The target is an ABM domain-containing protein from Bacteroidota.

Target sequence: MKTLHLLFFALFTVLLSCNSDSKENLVVFVKYKTQPNKNIDAVVALKTLIGEVEKEEHFKQIKMYIDPNDNSNILLYEEWEDESYYKNEHMKTEHLQKFIGESSTFLAGPPEISFWKLNTVYE

Starting antibody Fv (VH and VL, each numbered sequentially): VH: EVKLHQSGAELVNPGASVKISCKAPGYPSMFLLSEWVKQRPGHGLEWIGEILPVTGSTNYNEKFKDKATFTADTSSNTAYMQLSSLTSDDSAVYYCAKLFFEYWGQGTTVTVSS VL: DIELTQSPSSMYASLGERVTITCKASQDISSKLNWFQQKPGKSPKTLIYHASNLADGVPSRFSGSGSGQDYSLIISSLEFEDMGIYYCLQGYSYPWTFGGGTKLELK

Structure prediction before any mutation:
Amino acid sequence: MKTLHLLFFALFTVLLSCNSDSKENLVVFVKYKTQPNKNIDAVVALKTLIGEVEKEEHFKQIKMYIDPNDNSNILLYEEWEDESYYKNEHMKTEHLQKFIGESSTFLAGPPEISFWKLNTVYE
Amino acid sequence: EVKLHQSGAELVNPGASVKISCKAPGYPSMFLLSEWVKQRPGHGLEWIGEILPVTGSTNYNEKFKDKATFTADTSSNTAYMQLSSLTSDDSAVYYCAKLFFEYWGQGTTVTVSS
Amino acid sequence: DIELTQSPSSMYASLGERVTITCKASQDISSKLNWFQQKPGKSPKTLIYHASNLADGVPSRFSGSGSGQDYSLIISSLEFEDMGIYYCLQGYSYPWTFGGGTKLELK
Repeated sequence: MKTLHLLFFALFTVLLSCNSDSKENLVVFVKYKTQPNKNIDAVVALKTLIGEVEKEEHFKQIKMYIDPNDNSNILLYEEWEDESYYKNEHMKTEHLQKFIGESSTFLAGPPEISFWKLNTVYE
Repeated sequence: EVKLHQSGAELVNPGASVKISCKAPGYPSMFLLSEWVKQRPGHGLEWIGEILPVTGSTNYNEKFKDKATFTADTSSNTAYMQLSSLTSDDSAVYYCAKLFFEYWGQGTTVTVSS
Repeated sequence: DIELTQSPSSMYASLGERVTITCKASQDISSKLNWFQQKPGKSPKTLIYHASNLADGVPSRFSGSGSGQDYSLIISSLEFEDMGIYYCLQGYSYPWTFGGGTKLELK
């Protein structure tokens, strides 16, 4: 009788732990539009920037996507452990400020930035 | 060449407030930190703080956190610093700067009458 | 706060002389030190960033060196237009702080 109750408590604890971690990460989509014939320059600059960004506290991952129909469109999927850090510290880093300052030579305009939270994964 | 244009000189009474503007070119300037610096004759340069216009995020030098307030208007490419409760110690030239002090405004002289 | 001590506070020099201005930080600032020139009635102008990198449009007679706590600005051959006040700035930790300045005057 007592052993069966212990198994239910252990299983319940494991399920609760598995559900909590993914809901706290900030997801950021950043869309860049490059100037004509500047897509390679932009990708090189982004790779250099991301090499520094991945050293930052609260960094989880970045995926860079290129539009297969128009290589002047670049999409970043970003995951961060802390939204306050992203908005208040990451955006003020020297490496990001330097990238932005140089970006007028290869970007057509400001990036489009949107903030998301993971709700559900379907596999 | 990045040109930062600051508002004109101010002559103000003690206890009043003044708002200094710093107009920048368009993109990418509103995504770049705006730095604010105070210079009194014989006292050199003091960092007041900074604002990131696109988010409104700020860092203040603790010395100035009760004196200065930063705001920005991204639609006009303009950053602002308001100085409150003015005293003679606030008489100075105030600069804005961007890209970690690579670009500087021409300065705004504030004179607090005594 | 990180203190920056500049030496000398003022100096006289002749045209063509080699000038050295120093900036000592109260702690290691990992070469995150910039140098500025301010001419009378003008805003400051960046000369050197990250201890040793010459900013665009700055004459090659200017150079910077140093690491850790000890940094130098060097003018290899002084010219008339180099008169003014020189400042160092640390960008290692908040709050950003300037040195007290070095006034350079023609002898």

Every structure and binding outcome described here is computed rather than measured.

## Mutant 1: VH P28->W

Q: VH P28, in CDR-H1, rests against target I100. Would P28->W help or hurt the interaction?

A: Neither, really, in the prediction, so the starting design stays. Tryptophan keeps target I100 and adds S103 and S104, but VH Y27 loses its hydrogen bond to target S103. The gain and loss may cancel.

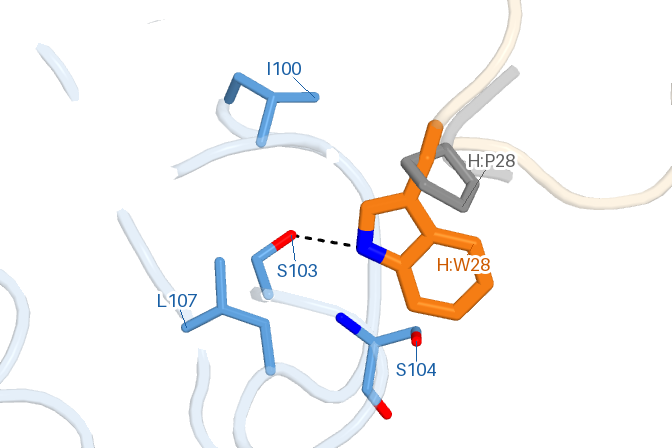
VH P28->W, with the old side chain in gray, the new one in orange, and target I100, S103, S104 and L107 in blue. Throughout, dashed lines are the polar contacts of just the one model drawn; only those that persist from model to model count as bonds in the text.

## Mutant 2: VH Y27->R

Q: VH Y27, in CDR-H1, hydrogen-bonds to target S103 and lies against target loop residues G109, P110 and P111. In which direction does Y27->R shift affinity?

A: Downward; predicted affinity drops. Arginine retains only target P110. This glycine- and proline-rich surface probably suits a flat ring better than a flexible, charged chain.

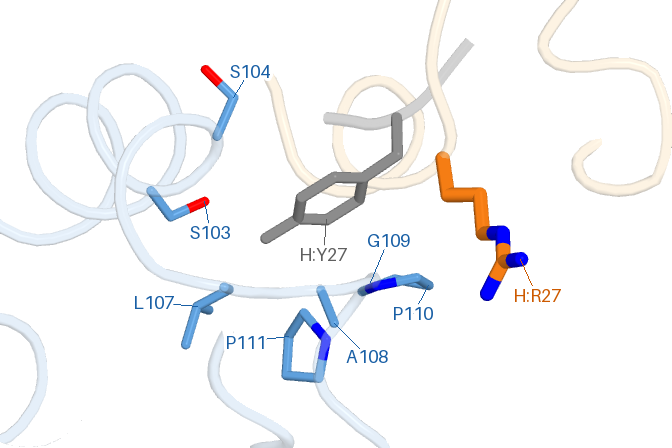
VH Y27->R with target S103, G109, P110 and P111.

## Mutant 3: VH L52->Y

Q: VH L52, in CDR-H2, touches target M91. Say we introduce L52->Y. Gain, loss, or no real change in binding?

A: A predicted loss. Tyrosine reaches target M91 and K92, and VH P28 gains contacts, but VH F31 loses its hold on target Q97, I100 and P111. The larger ring may push the binder out of position.

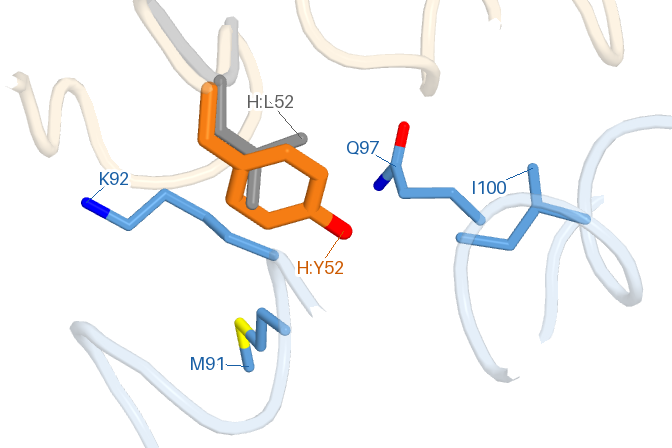
VH L52->Y with target M91, K92, Q97 and I100.

## Mutant 4: VH L52->V

Q: VH L52->V shortens the same leucine beside target M91. Does it favour or disfavour binding?

A: It disfavours binding in the model, and leucine stays. Valine touches target K92 instead of M91, and VH L32 loses target G101. Valine may be too short to maintain the hydrophobic contact with methionine.

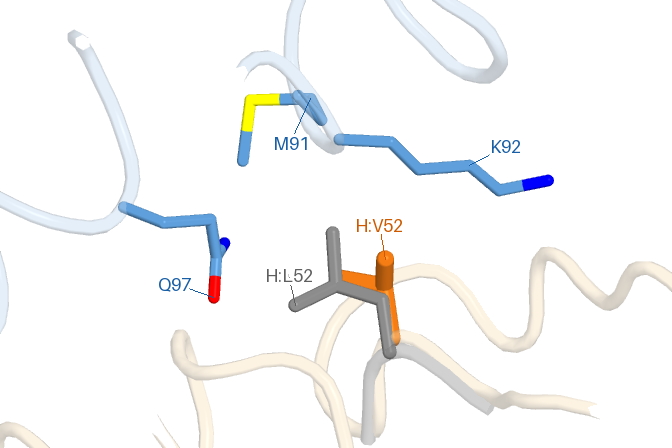
VH L52->V with target M91, K92 and Q97.

## Mutant 5: VH L99->E

Q: VH L99, in CDR-H3, sits against target Q97. Would L99->E help or hurt?

A: Neither, really; predicted binding is similar, and the mutation is not kept. Glutamate leaves target Q97 and only grazes G101, suggesting that the leucine contributes little.

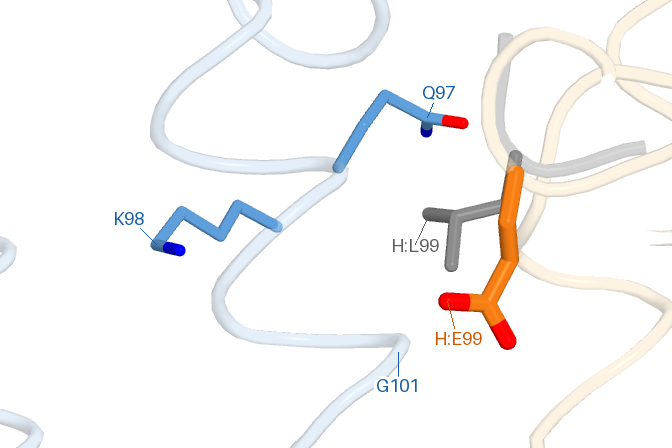
VH L99->E with target Q97, K98 and G101.

## Mutant 6: VH Y27->W/L99->Y

Q: VH Y27 contacts target S103 and G109 to P111, while VH L99 touches target Q97. Which way does Y27->W/L99->Y move affinity?

A: Upward; predicted affinity rises, making this the best design so far. VH W27 gives up the hydrogen bond but keeps the target loop contacts and adds L107. VH Y99 lies against target K98 and G101. Larger rings may cover both patches better, though neither mutation can be credited alone.

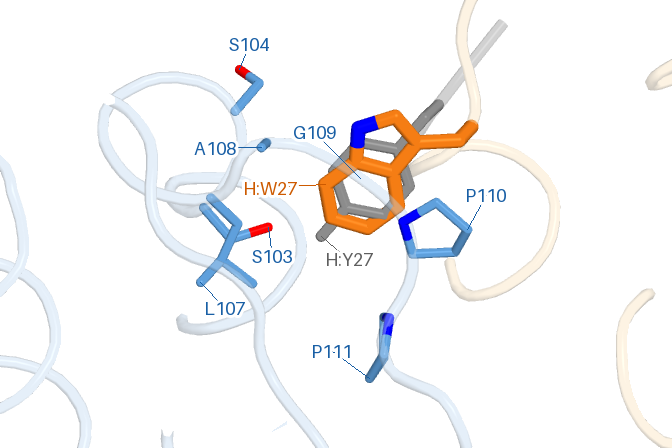
VH Y27->W with target S103, L107, G109, P110 and P111.

## Mutant 7: VH P28->Q

Q: VH P28 now only brushes target I100 and S104. Say we add P28->Q. Gain, loss, or no real change?

A: A computed gain, and it is carried forward. Glutamine rests on target I100 and hydrogen-bonds to S103, which VH W27 now touches too. The amide plausibly supplies the polar partner that this serine lost when VH Y27 was replaced.

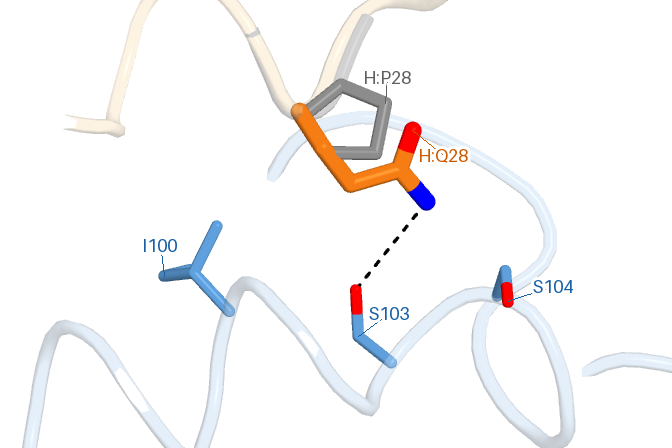
VH P28->Q with target I100, S103 and S104.

## Mutant 8: VH L52->I/Y99->N

Q: VH L52 touches target M91, and VH Y99 covers target K98 and G101. Does L52->I/Y99->N favour or disfavour binding?

A: It strongly disfavours predicted binding. Isoleucine contacts target M91 and K92, but asparagine scarcely reaches Q97, and the salt bridge between VL K32 and target E94 disappears. Losing the tyrosine's broad surface is a plausible cause, but the isoleucine may also contribute.

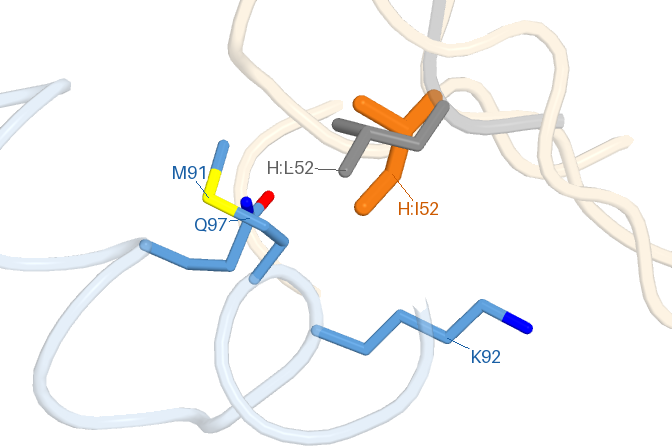
VH L52->I with target M91, K92 and Q97.

## Mutant 9: VH L52->V

Q: In the best design so far, VH L52 still meets target M91. Would L52->V help or hurt in this background?

A: Hurt, according to the prediction. Valine again trades target M91 for K92. The same result in two backgrounds supports the idea that leucine's reach matters.

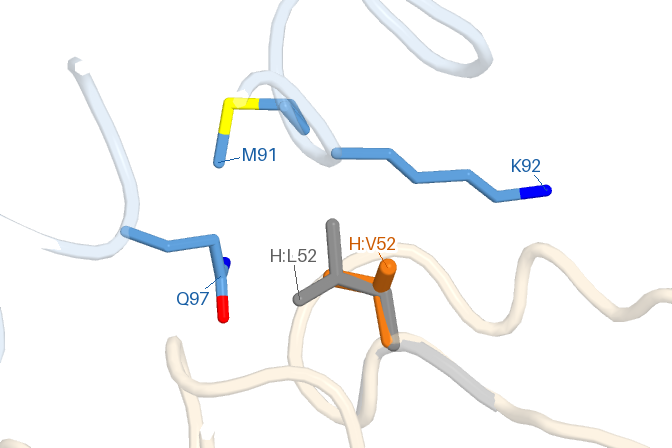
VH L52->V with target M91, K92 and Q97.

## Mutant 10: VH N59->D

Q: VH N59, in CDR-H2, makes glancing contact with target K92. Predict the direction in which N59->D shifts affinity.

A: Neither direction; computed affinity is about the same, and asparagine stays. Aspartate does form a salt bridge with target K92, but the cost of drawing both charges out of water may offset their attraction.

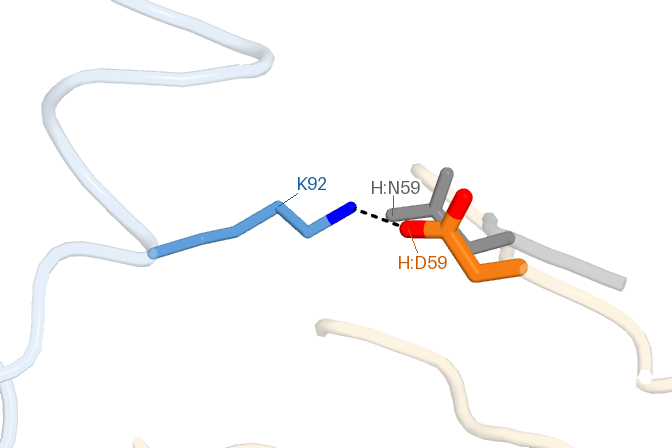
VH N59->D with target K92.

## Mutant 11: VH F31->H/T55->A

Q: VH F31, in CDR-H1, contacts target I100, P110 and P111 and makes a backbone hydrogen bond to Q97. VH T55, in CDR-H2, touches target M91. Does F31->H/T55->A bring a gain, a loss, or no real change?

A: A modelled loss. Histidine gives up only target P110, and alanine still touches M91. However, VH S57 loses its hydrogen bonds to target N88 and K92, and VH Y99 loses target G101. The smaller side chains may loosen the fit, though their effects cannot be separated.

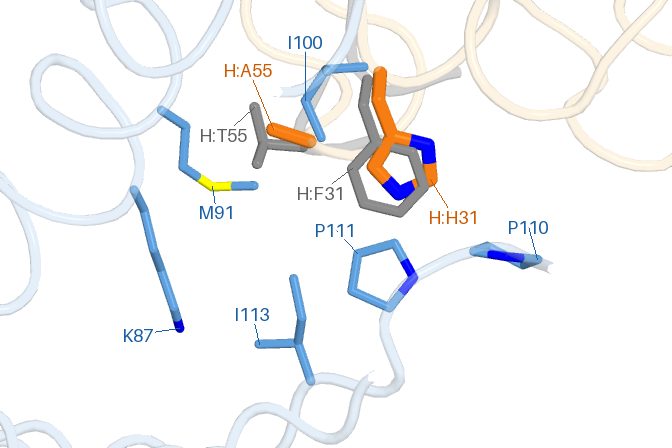
VH F31->H/T55->A with target M91, I100, P110 and P111.

## Mutant 12: VH F100->L

Q: VH F100, in CDR-H3, has no consistent contact with the target. Does F100->L favour or disfavour binding?

A: It favours binding in the prediction and joins the best design so far. Leucine settles against target E94, Q97 and K98. It probably fits this helical surface more easily than the rigid ring does, and even polar residues offer carbon stretches to rest on.

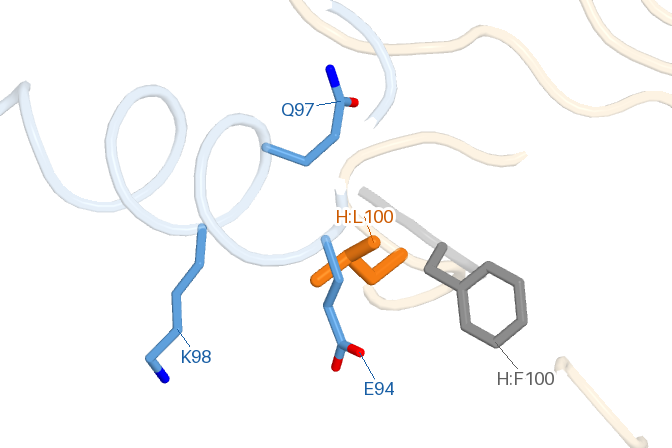
VH F100->L with target E94, Q97 and K98.

## Mutant 13: VH S57->K

Q: VH S57, in CDR-H2, hydrogen-bonds to target N88 and K92. Would S57->K help or hurt?

A: Hurt, and by a large predicted margin. Lysine loses both bonds and only skims target N88. Target K92 gains a salt bridge with VH E50 but parts from VH L52. A long, positive chain likely fits poorly beside the target's own lysine.

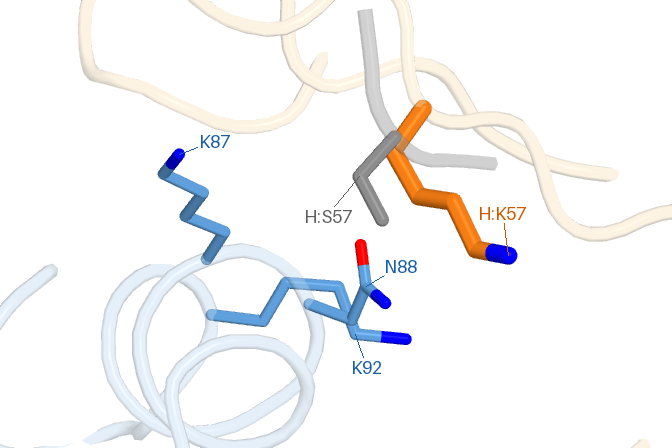
VH S57->K with target K87, N88 and K92.

## Mutant 14: VH W27->Y/L100->F

Q: VH W27 covers target S103, L107 and G109 to P111, while VH L100 meets target E94, Q97 and K98. Which way does W27->Y/L100->F, restoring both starting residues, shift affinity?

A: Downward; predicted affinity drops sharply. Tyrosine takes over the hydrogen bond to target S103 from VH Q28 and loses target L107 and P111. Phenylalanine keeps only target E94. Reduced packing probably outweighs a new hydrogen bond from VH Y99 to target E102. Mutant 12 suggests that VH position 100 explains at least part of the drop.

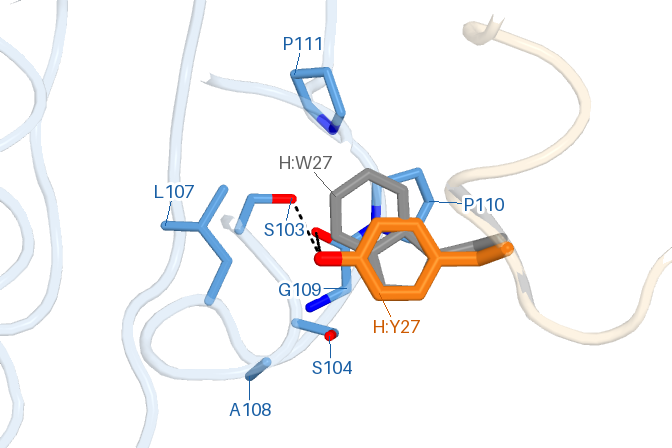
VH W27->Y with target S103, L107, G109, P110 and P111.

## What the predictions favour

The best design overall comes from mutant 12. It carries VH Y27->W/P28->Q/L99->Y/F100->L and is predicted to bind far better than the start.

Final sequence: VH: EVKLHQSGAELVNPGASVKISCKAPGWQSMFLLSEWVKQRPGHGLEWIGEILPVTGSTNYNEKFKDKATFTADTSSNTAYMQLSSLTSDDSAVYYCAKYLFEYWGQGTTVTVSS VL: DIELTQSPSSMYASLGERVTITCKASQDISSKLNWFQQKPGKSPKTLIYHASNLADGVPSRFSGSGSGQDYSLIISSLEFEDMGIYYCLQGYSYPWTFGGGTKLELK

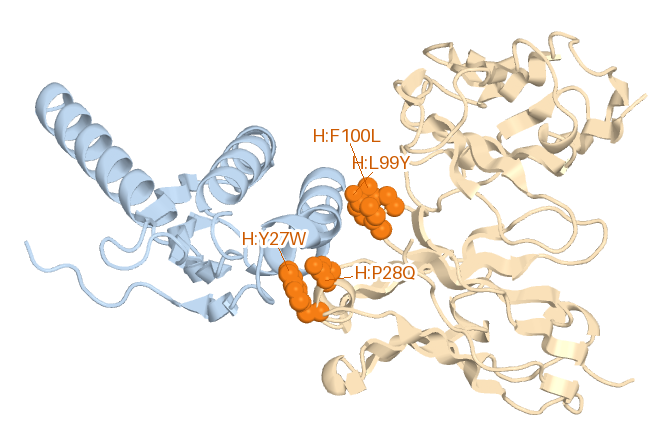
The final complex, with the target in pale blue, the binder in pale orange and the side chains that differ from the start as orange spheres.

VH carries nearly all of the modelled interface, with VL H50 adding a hydrogen bond to target E94. In CDR-H1, the predictions favour a broad aromatic at VH 27 against the target loop from L107 to P111, and a glutamine at VH 28 to bond with target S103. VH F31, L32 and L33 gather around target Q97, though none is tested alone.

In CDR-H3, they favour leucine at VH 100 against target E94, Q97 and K98, with tyrosine beside it at VH 99. The gain with that tyrosine is seen only together with VH W27. In CDR-H2, they favour keeping a medium-sized hydrophobic leucine at VH 52 against target M91, and a small, polar serine at VH 57 for target N88 and K92.

The predictions argue against arginine at VH 27, lysine at VH 57, and tyrosine or valine at VH 52, as well as the VH pairs L52->I/Y99->N, F31->H/T55->A and W27->Y/L100->F. Extra bulk at VH 28 and an acidic side chain at VH 59 or 99 bring no clear predicted benefit, even where a new salt bridge forms.